# Design review: an antibody Fv against LSm6

The target is U6 snRNA-associated Sm-like protein LSm6, a subunit of the ring-shaped LSm complexes that bind RNA in eukaryotes.

Target sequence: MSEAESLDRIDPSKFLGGIIGSSVKVKLHNGVEYQGDLQTIDGYMNVALENGKEVIDNKVTKHYGDVFLRGNNVLYISEN

The site spans a helix (Pro12 to Gly17), strands bearing Gln39, Thr40, Ile41, Glu50 and Phe68, and a loop at Gly43 and Tyr44.

Starting Fv: VH: EVTLKESGPALVKPTQTLTLTCTFSGFSPSDRGNTIGWIRQPPGKALEWLANIYRRDFKIYNPSLKNRLTISKDTSKNQVVLTMTNMDPVDTATYYCARRHLLSFAVWGQGTMVTVSS VL: DIQMTQSPSSLSASVGDRVTITCLASEDIIFWLAWYQQKPGKAPKLLIYAASTLYSGVPSRFSGSGSGTDYTLTISSLQPEDFATYYCQQNAGMTLTFGGGTKVEIK

Predicted starting complex, target first:
Amino acid sequence: MSEAESLDRIDPSKFLGGIIGSSVKVKLHNGVEYQGDLQTIDGYMNVALENGKEVIDNKVTKHYGDVFLRGNNVLYISEN
Amino acid sequence: EVTLKESGPALVKPTQTLTLTCTFSGFSPSDRGNTIGWIRQPPGKALEWLANIYRRDFKIYNPSLKNRLTISKDTSKNQVVLTMTNMDPVDTATYYCARRHLLSFAVWGQGTMVTVSS
Amino acid sequence: DIQMTQSPSSLSASVGDRVTITCLASEDIIFWLAWYQQKPGKAPKLLIYAASTLYSGVPSRFSGSGSGTDYTLTISSLQPEDFATYYCQQNAGMTLTFGGGTKVEIK
């Protein structure tokens, strides 16, 4: 049995399209988190943020402005 | 309702720079989630994506043309501008601007034909 | 750069026929594919996004399917107004590519 059997799934196009322009958190596999306004995302999870901040242990550690994150480093994206 | 309209010269000489303007209504290029792209189509040939511009200054270009393309926006005029340098007869095409929605080009302008010839 | 190979380049069919058009991506595009219809002298119109979801106002005779690298547009019963050129487009990457197009002619 798979998770897909039991659930109405969120449409990925509506989810991704709906969060563009929102404030988001992007968690990387290395444990570092970036927060910012999502400019765009592609289907491979490559992410462009504006007003980007690096967050480690719930503390802002760096302010970047424009940030590009490669999808292979992205663990998840969530809306704030 | 969202509308887009392309404007620019119908005729350009080889080596000149083409400037095209996309004027839109029903949204702003600075609005959250809005993306404007440019696509061209040579007569009788396939569509070719040229560039996207996102909410602010983030831009993505077709890699094969990126040294010749510049995309920018003027939010005060609801306009997106594409420039293409060193025009050649092979660049003769209909040029479209389009709004990206649901990660797809959902609303298109009518297109503007640009002929490159001496 | 993700290449999209669309086939056939043209076809002829009768009203009422089932028509199938395919796109092959050079790499897995994870359902991030759109289909467009373009009539002569007009801008393209979006038919299907996310491989299989009909855009608003598109007749139910149009459907999309596929996964991985292989995607299909089907017209279940061809109508006279379906005479057009059809394009697929991957939107999986940051750079976008269209297929070469399929011209559908009605006999």
């Amino acid at each position: 049995m798979s998770e897909a059997e039991s659930l109405d799934r969120i449409d990925p196009s509506k989810f991704l399209g709906g969060i563009i322009g929102s404030s988001v958190k992007v968690k990387l596999h290395n444990g570092v988190e970036y927060q910012g306004d999502l400019q765009t995302i592609d289907g491979y999870m490559n992410v462009a943020l504006e007003n980007g901040k690096e967050v480690i242990d719930n503390k802002v550690t760096k302010h970047y402005g424009d940030v590009f994150l490669r999808g292979n480093n992205v663990l998840y994206i969530s809306e704030n | 309702e969202v509308t887009l309209k392309e404007s620019g010269p119908a005729l350009v000489k080889p080596t000149q720079t083409l400037t095209l303007t996309c004027t839109f209504s029903g949204f702003s290029p600075s609005d959250r989630g809005n993306t404007i792209g440019w696509i061209r189509q040579p007569p009788g040939k396939a569509l070719e994506w040229l560039a996207n511009i996102y909410r602010r200054d983030f831009k993505i270009y077709n890699p094969s043309l990126k040294n010749r393309l510049t995309i920018s926006k003027d939010t005060s005029k609801n306009q997106v501008v594409l420039t293409m340098t060193n025009m050649d007869p092979v660049d003769t095409a209909t040029y479209y601007c389009a709004r990206r929605h649901l990660l797809s080009f959902a609303v298109w302008g009518q297109g503007t034909m640009v002929t490159v010839s001496s | 750069d993700i290449q999209m190979t669309q086939s056939p380049s043209s076809l002829s069919a009768s009203v009422g026929d089932r028509v199938t058009i395919t796109c092959l991506a050079s790499e897995d595009i994870i359902f991030w594919l759109a289909w467009y219809q373009q009539k002569p002298g007009k801008a393209p119109k979006l038919l299907i996004y996310a491989a299989s979801t009909l855009y608003s106002g598109v007749p139910s005779r149009f459907s999309g399917s596929g996964s991985g690298t292989d995607y299909t547009l089907t017209i279940s019963s061809l109508q006279p107004e379906d005479f057009a050129t059809y394009y697929c487009q991957q939107n999986a990457g940051m750079t976008l590519t269209f297929g070469g197009g399929t011209k559908v002619e009605i006999k």

Binder residues are marked VH or VL, and numbering is sequential along each chain. Nothing here is measured in a lab: the structures are computed, and each effect is judged from the predicted interface.

## 1. VH Arg32Gly/VL Glu27Arg

VH Arg32 in CDR-H1 rests on target Gly21, while VL Glu27 in CDR-L1 grazes target Tyr44. The bottom line is that predicted binding is about unchanged, so the starting design remains the running best. VH Gly32 only brushes target Gly17, and VL Arg27 lies against target Tyr44 and hydrogen-bonds to it. A loss may offset a gain, or neither may matter much.

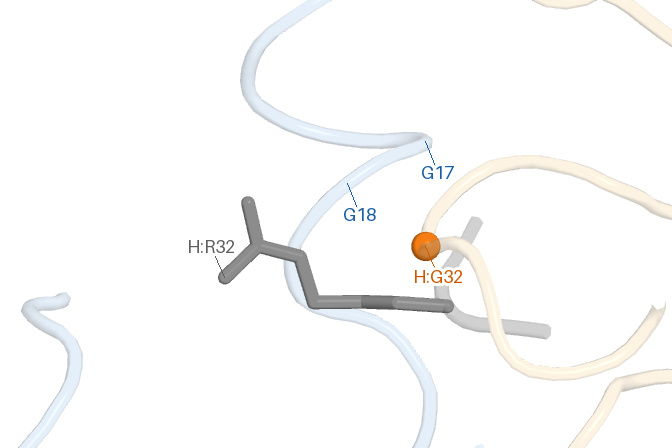
VH Arg32Gly near target Gly17 and Gly18, with the old side chain gray, the new residue orange and the target blue. Only one of the repeated predictions is pictured each time, with dashes for its possible hydrogen bonds; the discussion ignores those that don't recur across predictions.

## 2. VL Trp32Lys

VL Trp32 in CDR-L1 covers target Pro12, Ser13, Leu16 and Gly43. Predicted affinity worsens sharply, and tryptophan stays. The mutant cannot be placed reliably on the target. A flexible, charged chain is probably a poor substitute for a ring on this largely nonpolar patch.

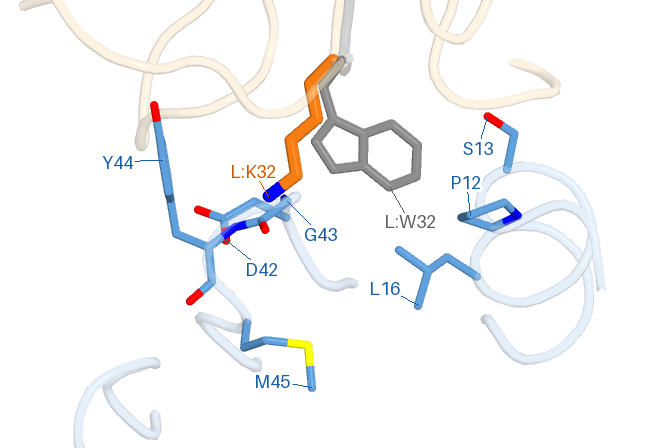
VL Trp32Lys with target Pro12, Ser13, Leu16 and Gly43.

## 3. VH Phe58Asp/VL Asn91Arg

VH Phe58 in CDR-H2 lies across target Gln39, Thr40 and Ala48, and VL Asn91 in CDR-L3 just reaches target Gly43. The call on modelled binding is unfavorable, and the pair is dropped. No dependable pose emerges. Losing the ring's cover of the strands could be responsible, as could crowding by arginine near the loop.

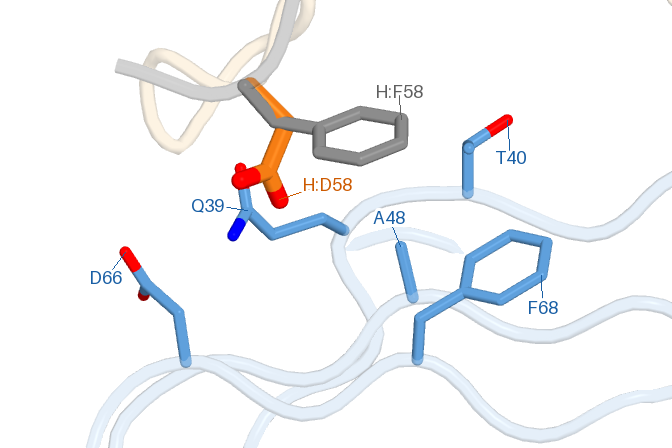
VH Phe58Asp with target Gln39, Thr40, Ala48 and Phe68.

## 4. VL Ile30Thr

VL Ile30 in CDR-L1 leans on target Tyr44. Judged against the running best, the predicted effect on binding is a reduction, so isoleucine is kept. The new contacts are uncertain, but the smaller, more polar threonine likely offers the tyrosine ring less hydrophobic surface.

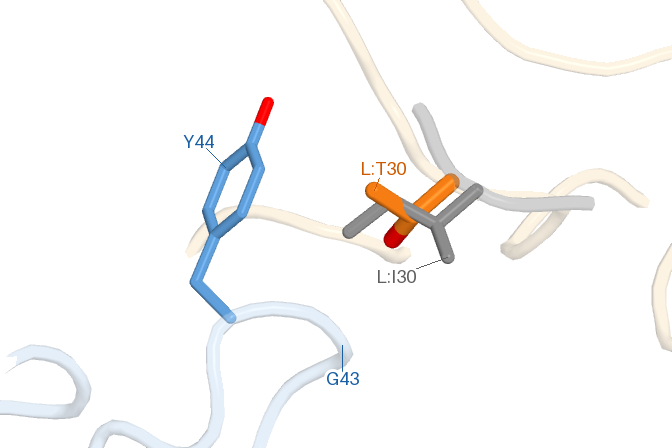
VL Ile30Thr beside target Gly43 and Tyr44.

## 5. VH Arg56Tyr/VL Ile30Leu

VH Arg56 in CDR-H2 forms a salt bridge with target Glu50, and VL Ile30 touches target Tyr44. This mutant is expected to bind about as strongly, and the running best stands. VH Tyr56 meets target Asp37, Gln39 and Glu50, while VL Leu30 keeps the tyrosine contact. Broader packing may make up for the salt bridge, and leucine seems to preserve the aliphatic surface that threonine reduces.

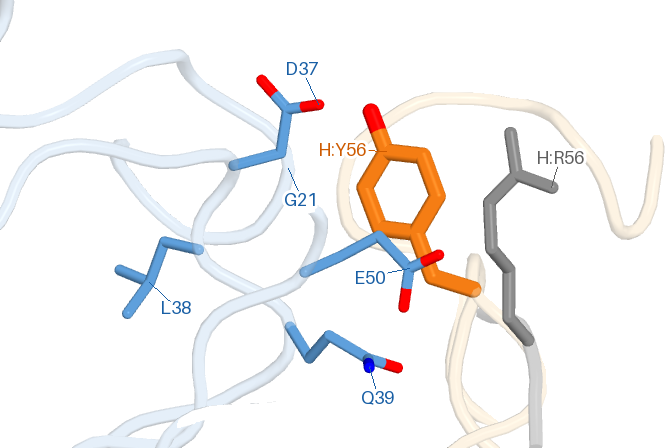
VH Arg56Tyr with target Asp37, Gln39 and Glu50.

## 6. VL Asp28Ile/VL Tyr49Arg

The backbone of VL Asp28 in CDR-L1 hydrogen-bonds to target Tyr44, and framework VL Tyr49 sits against target Ser13. The running best is predicted to be the better binder and is retained. With no trustworthy pose, the cause is open: isoleucine may distort CDR-L1, or arginine may be unwelcome near target Lys14.

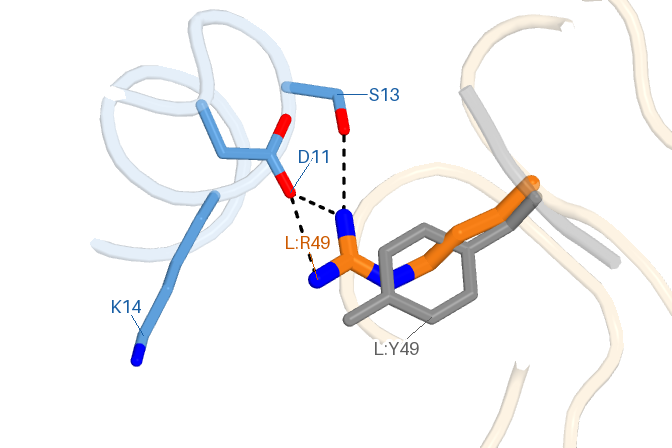
VL Tyr49Arg near target Asp11, Ser13 and Lys14.

## 7. VH Leu102Asn/VL Met94Val

VH Leu102 in CDR-H3 touches target Lys14. VL Met94 in CDR-L3 stretches over target Thr40, Ile41, Asp42 and Asn46, with its backbone bonded to that aspartate. The result is far poorer predicted binding, and neither replacement is kept. The binding mode is unresolved. Both changes remove nonpolar surface, and valine probably lacks methionine's reach, but their effects cannot be separated.

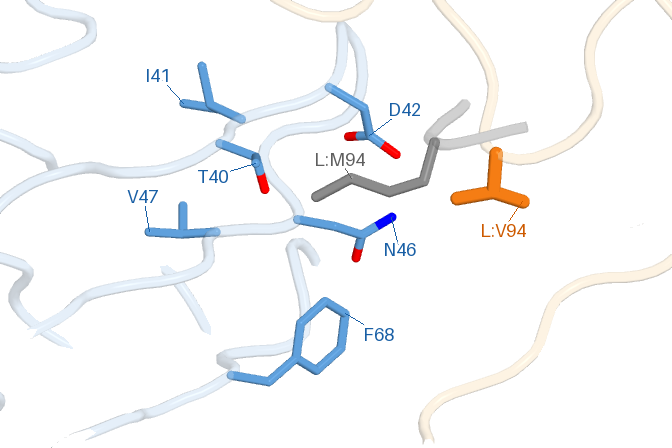
VL Met94Val with target Thr40, Ile41, Asp42 and Asn46.

## 8. VL Gly93Pro

VL Gly93 in CDR-L3 makes only glancing contact with target Asp42 and Tyr44. Computed affinity improves, and this mutant becomes the running best. VL Pro93 presses against target Tyr44, while VL Met94 gains target Phe68 and VL Phe31 gains target Pro12. Proline probably both adds nonpolar surface and stiffens the loop in a useful shape.

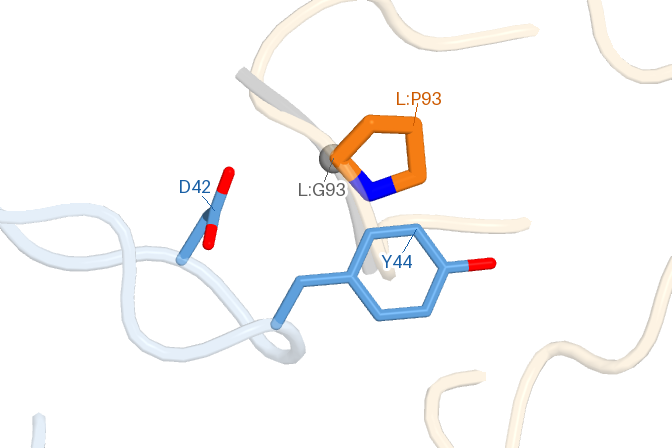
VL Gly93Pro beside target Asp42 and Tyr44.

## 9. VH Arg55Trp/VL Trp32Phe

In the running best, VH Arg55 in CDR-H2 forms a salt bridge with target Glu50. VL Trp32 covers its patch on the helix and hydrogen-bonds to the backbone of target Gly43. The verdict on predicted binding is strongly unfavorable, and the pair is set aside. The complex has no reliable geometry. Phenylalanine is smaller than tryptophan and cannot donate that bond, and the salt bridge is also removed, so either replacement could contribute.

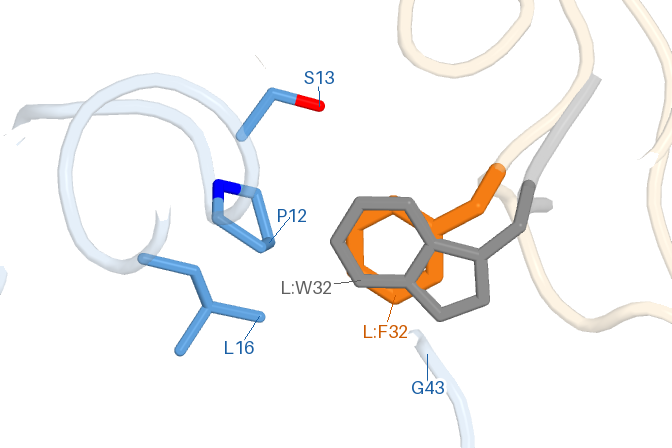
VL Trp32Phe with target Pro12, Ser13, Leu16 and Gly43.

## 10. VL Ile30Phe/VL Thr53Trp

VL Ile30 contacts target Tyr44, whereas VL Thr53 in CDR-L2 has no consistent partner. The modelled effect on binding is a large reduction, leaving the running best unchanged. The mutant's placement is uncertain. Either ring may be too bulky for its surroundings.

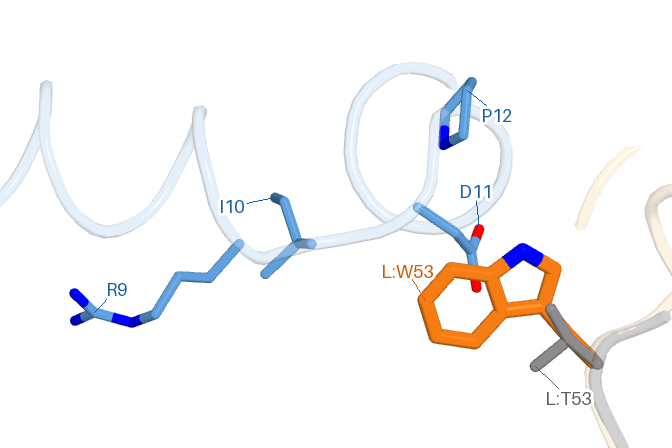
VL Thr53Trp near target Arg9, Ile10, Asp11 and Pro12.

## 11. VL Trp32Thr

VL Trp32 bridges target Pro12, Ser13 and Leu16 to the backbone of target Gly43. The mutant is predicted to bind much less strongly and is discarded. Its contacts cannot be read with confidence, but threonine is probably too small to span the patch. Together with the lysine result, this suggests a need for an aromatic face.

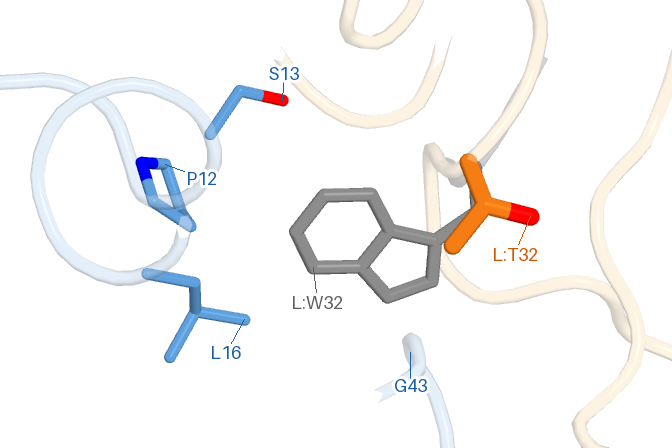
VL Trp32Thr with target Pro12, Ser13, Leu16 and Gly43.

## 12. VH Leu103Tyr/VL Trp32Phe

VH Leu103 in CDR-H3 touches target Leu16, part of the patch under VL Trp32. The mutant is predicted to outperform the running best as a binder, and both replacements are carried forward.

VH Tyr103 contacts target Ser13, Leu16 and Ile41, and hydrogen-bonds to the backbone of the last. VL Phe32 keeps only target Pro12 and Gly43. VL Ile30 gains target Gly43, while VL Phe31 and VL Tyr49 lose their helix contacts. The tyrosine may fill space freed by the smaller ring, which would explain the contrast with mutant 9, though neither replacement is tested alone.

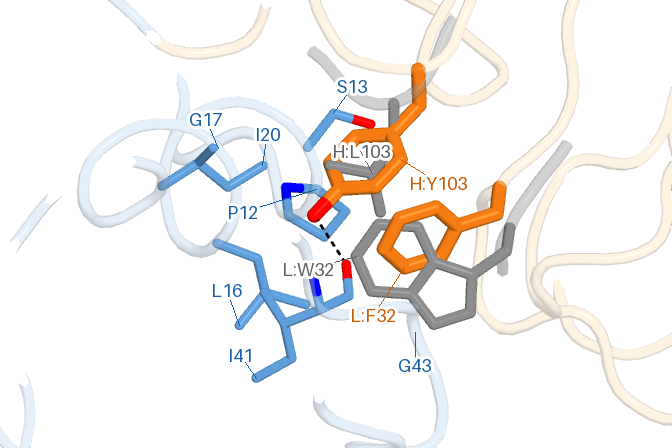
VH Leu103Tyr/VL Trp32Phe with target Pro12, Ser13, Leu16, Ile41 and Gly43.

## 13. VL Asp28Asn/VL Ala92Val

VL Asp28 bonds through its backbone to target Tyr44. VL Ala92 in CDR-L3 touches the same tyrosine and shares a main-chain hydrogen bond with target Gly43. The upshot is much poorer computed binding, and the pair is rejected. No clear pose is found. Branched valine may push the two backbones apart, although an effect of the lost charge cannot be excluded.

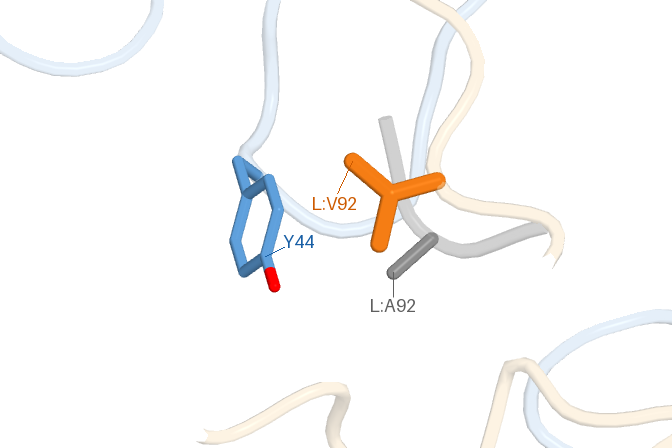
VL Ala92Val beside target Tyr44.

## 14. VH Arg55Trp

VH Arg55 now only skims target Gly21, Asp37, Gln39 and Glu50. Predicted affinity improves, giving a new running best. VH Trp55 settles on target Ile20, Gly21 and Gln39 and hydrogen-bonds to the glutamine's backbone. A broad, rigid ring seems to suit this surface better than a loosely held arginine. The loss in mutant 9 may therefore reflect VL Phe32 without VH Tyr103, or a salt bridge that mattered more in that background.

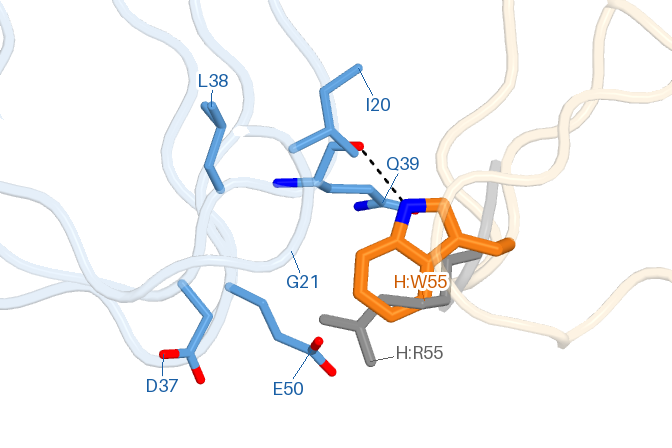
VH Arg55Trp with target Ile20, Gly21, Gln39 and Glu50.

## 15. VH Asp57Lys/VH Phe58Gln

Both CDR-H2 residues make backbone hydrogen bonds to target Gln39, and VH Phe58 also covers target Gln39, Thr40, Ala48 and Phe68. The call on modelled binding is strongly unfavorable, so the running best holds.

VH Lys57 forms a salt bridge with target Asp66, and VH Gln58 touches and hydrogen-bonds to target Thr40. However, both lose target Gln39, as do VH Tyr54 and the VH Arg56 backbone, and VH Arg56 stops packing against target Glu50. The new polar contacts apparently cannot repay the loosening of the whole loop.

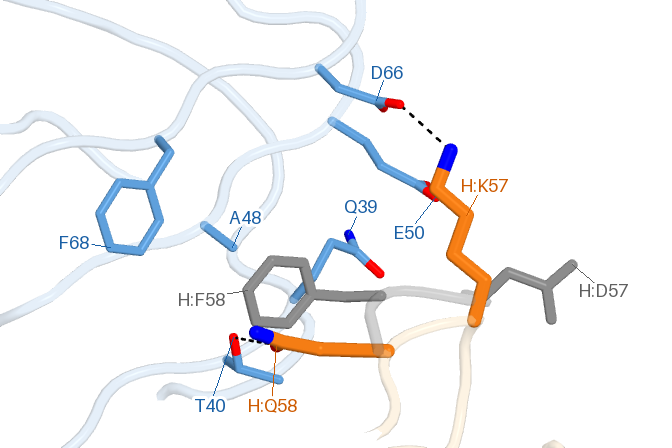
VH Asp57Lys/VH Phe58Gln with target Gln39, Thr40, Asp66 and Phe68.

## 16. VH Arg32Lys/VL Met94Phe

VH Arg32 bonds to the backbone of target Ile20 and rests on target Gly21. VL Met94 lies over target Thr40, Asp42, Asn46 and Phe68. The mutant is expected to bind more strongly and takes over as the running best.

VL Phe94 retains those contacts and the backbone bond to target Asp42, and adds target Ile41. VH Lys32 hardly reaches the arginine's former partners. Fuller packing by the ring is a plausible explanation, but the two replacements are not separated.

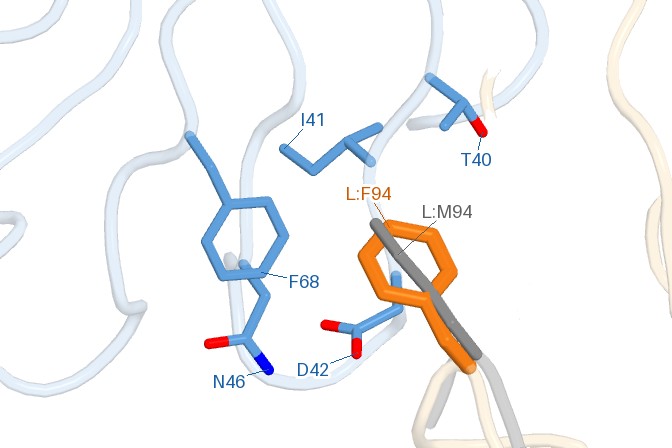
VL Met94Phe with target Thr40, Ile41, Asp42, Asn46 and Phe68.

## 17. VH His101Tyr

VH His101 in CDR-H3 has no persistent contact with the target. The mutant is predicted to roughly match the running best as a binder and is not adopted. VH Tyr101 finds no partner either, and VH Leu102 loses target Ser13 and Lys14, which suggests those contacts contribute little here.

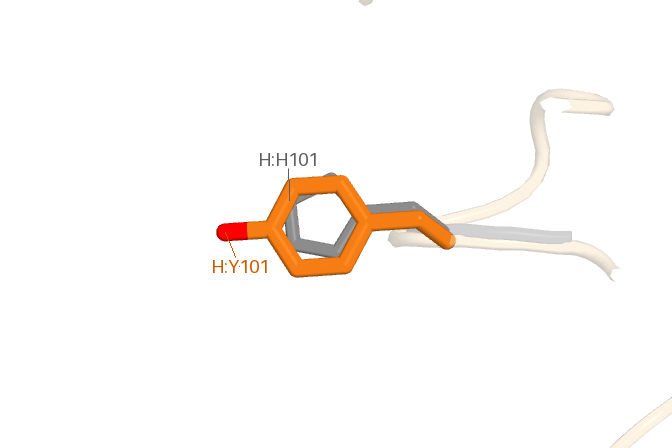
VH His101Tyr, with no target residue close enough to draw.

## The resulting design

The best design overall is mutant 16, which carries VH Arg32Lys/Arg55Trp/Leu103Tyr and VL Trp32Phe/Gly93Pro/Met94Phe. It is predicted to bind far better than the start, with a confidently modelled interface in which VL Phe31, VL Ala50 and VL Ser52 also engage target Arg9.

Final Fv: VH: EVTLKESGPALVKPTQTLTLTCTFSGFSPSDKGNTIGWIRQPPGKALEWLANIYWRDFKIYNPSLKNRLTISKDTSKNQVVLTMTNMDPVDTATYYCARRHLYSFAVWGQGTMVTVSS VL: DIQMTQSPSSLSASVGDRVTITCLASEDIIFFLAWYQQKPGKAPKLLIYAASTLYSGVPSRFSGSGSGTDYTLTISSLQPEDFATYYCQQNAPFTLTFGGGTKVEIK

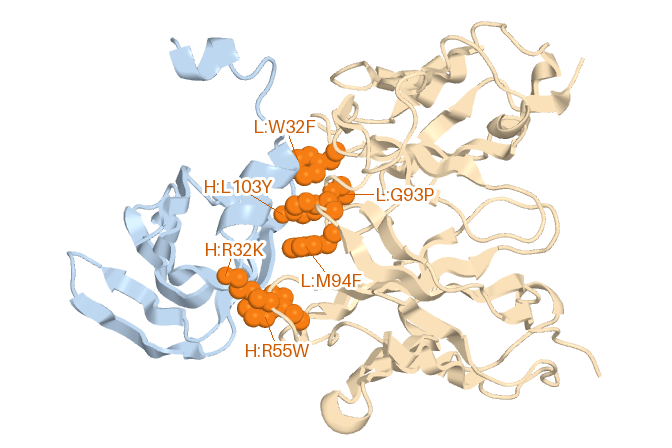
The final complex, with the target pale blue, the binder pale orange and side chains that differ from the start as orange spheres.

## What LSm6 wants from a binder

On the target strands, the predictions favor aromatic cover: VH Trp55 over target Ile20 and Gly21, and VH Phe58 and VL Phe94 around target Thr40 and Phe68. They also favor keeping the CDR-H2 backbone bonded to target Gln39.

Between helix and loop, they favor a ring at VL 32, either tryptophan or, better, phenylalanine paired with VH Tyr103. Around target Tyr44, they favor a medium aliphatic residue at VL 30 and proline at VL 93, with the backbone bonds of VL Asp28 and VL Ala92 intact. VH 32, VH 56 and VH 101 appear more tolerant.

The predictions argue directly against lysine or threonine at VL 32 and threonine at VL 30. Paired replacements give less certain warnings against polar residues at VH 58, valine at VL 92 or VL 94, and added bulk at VL 30 or VL 53. A replacement that fares badly in one pair can still be favored once its neighbors change.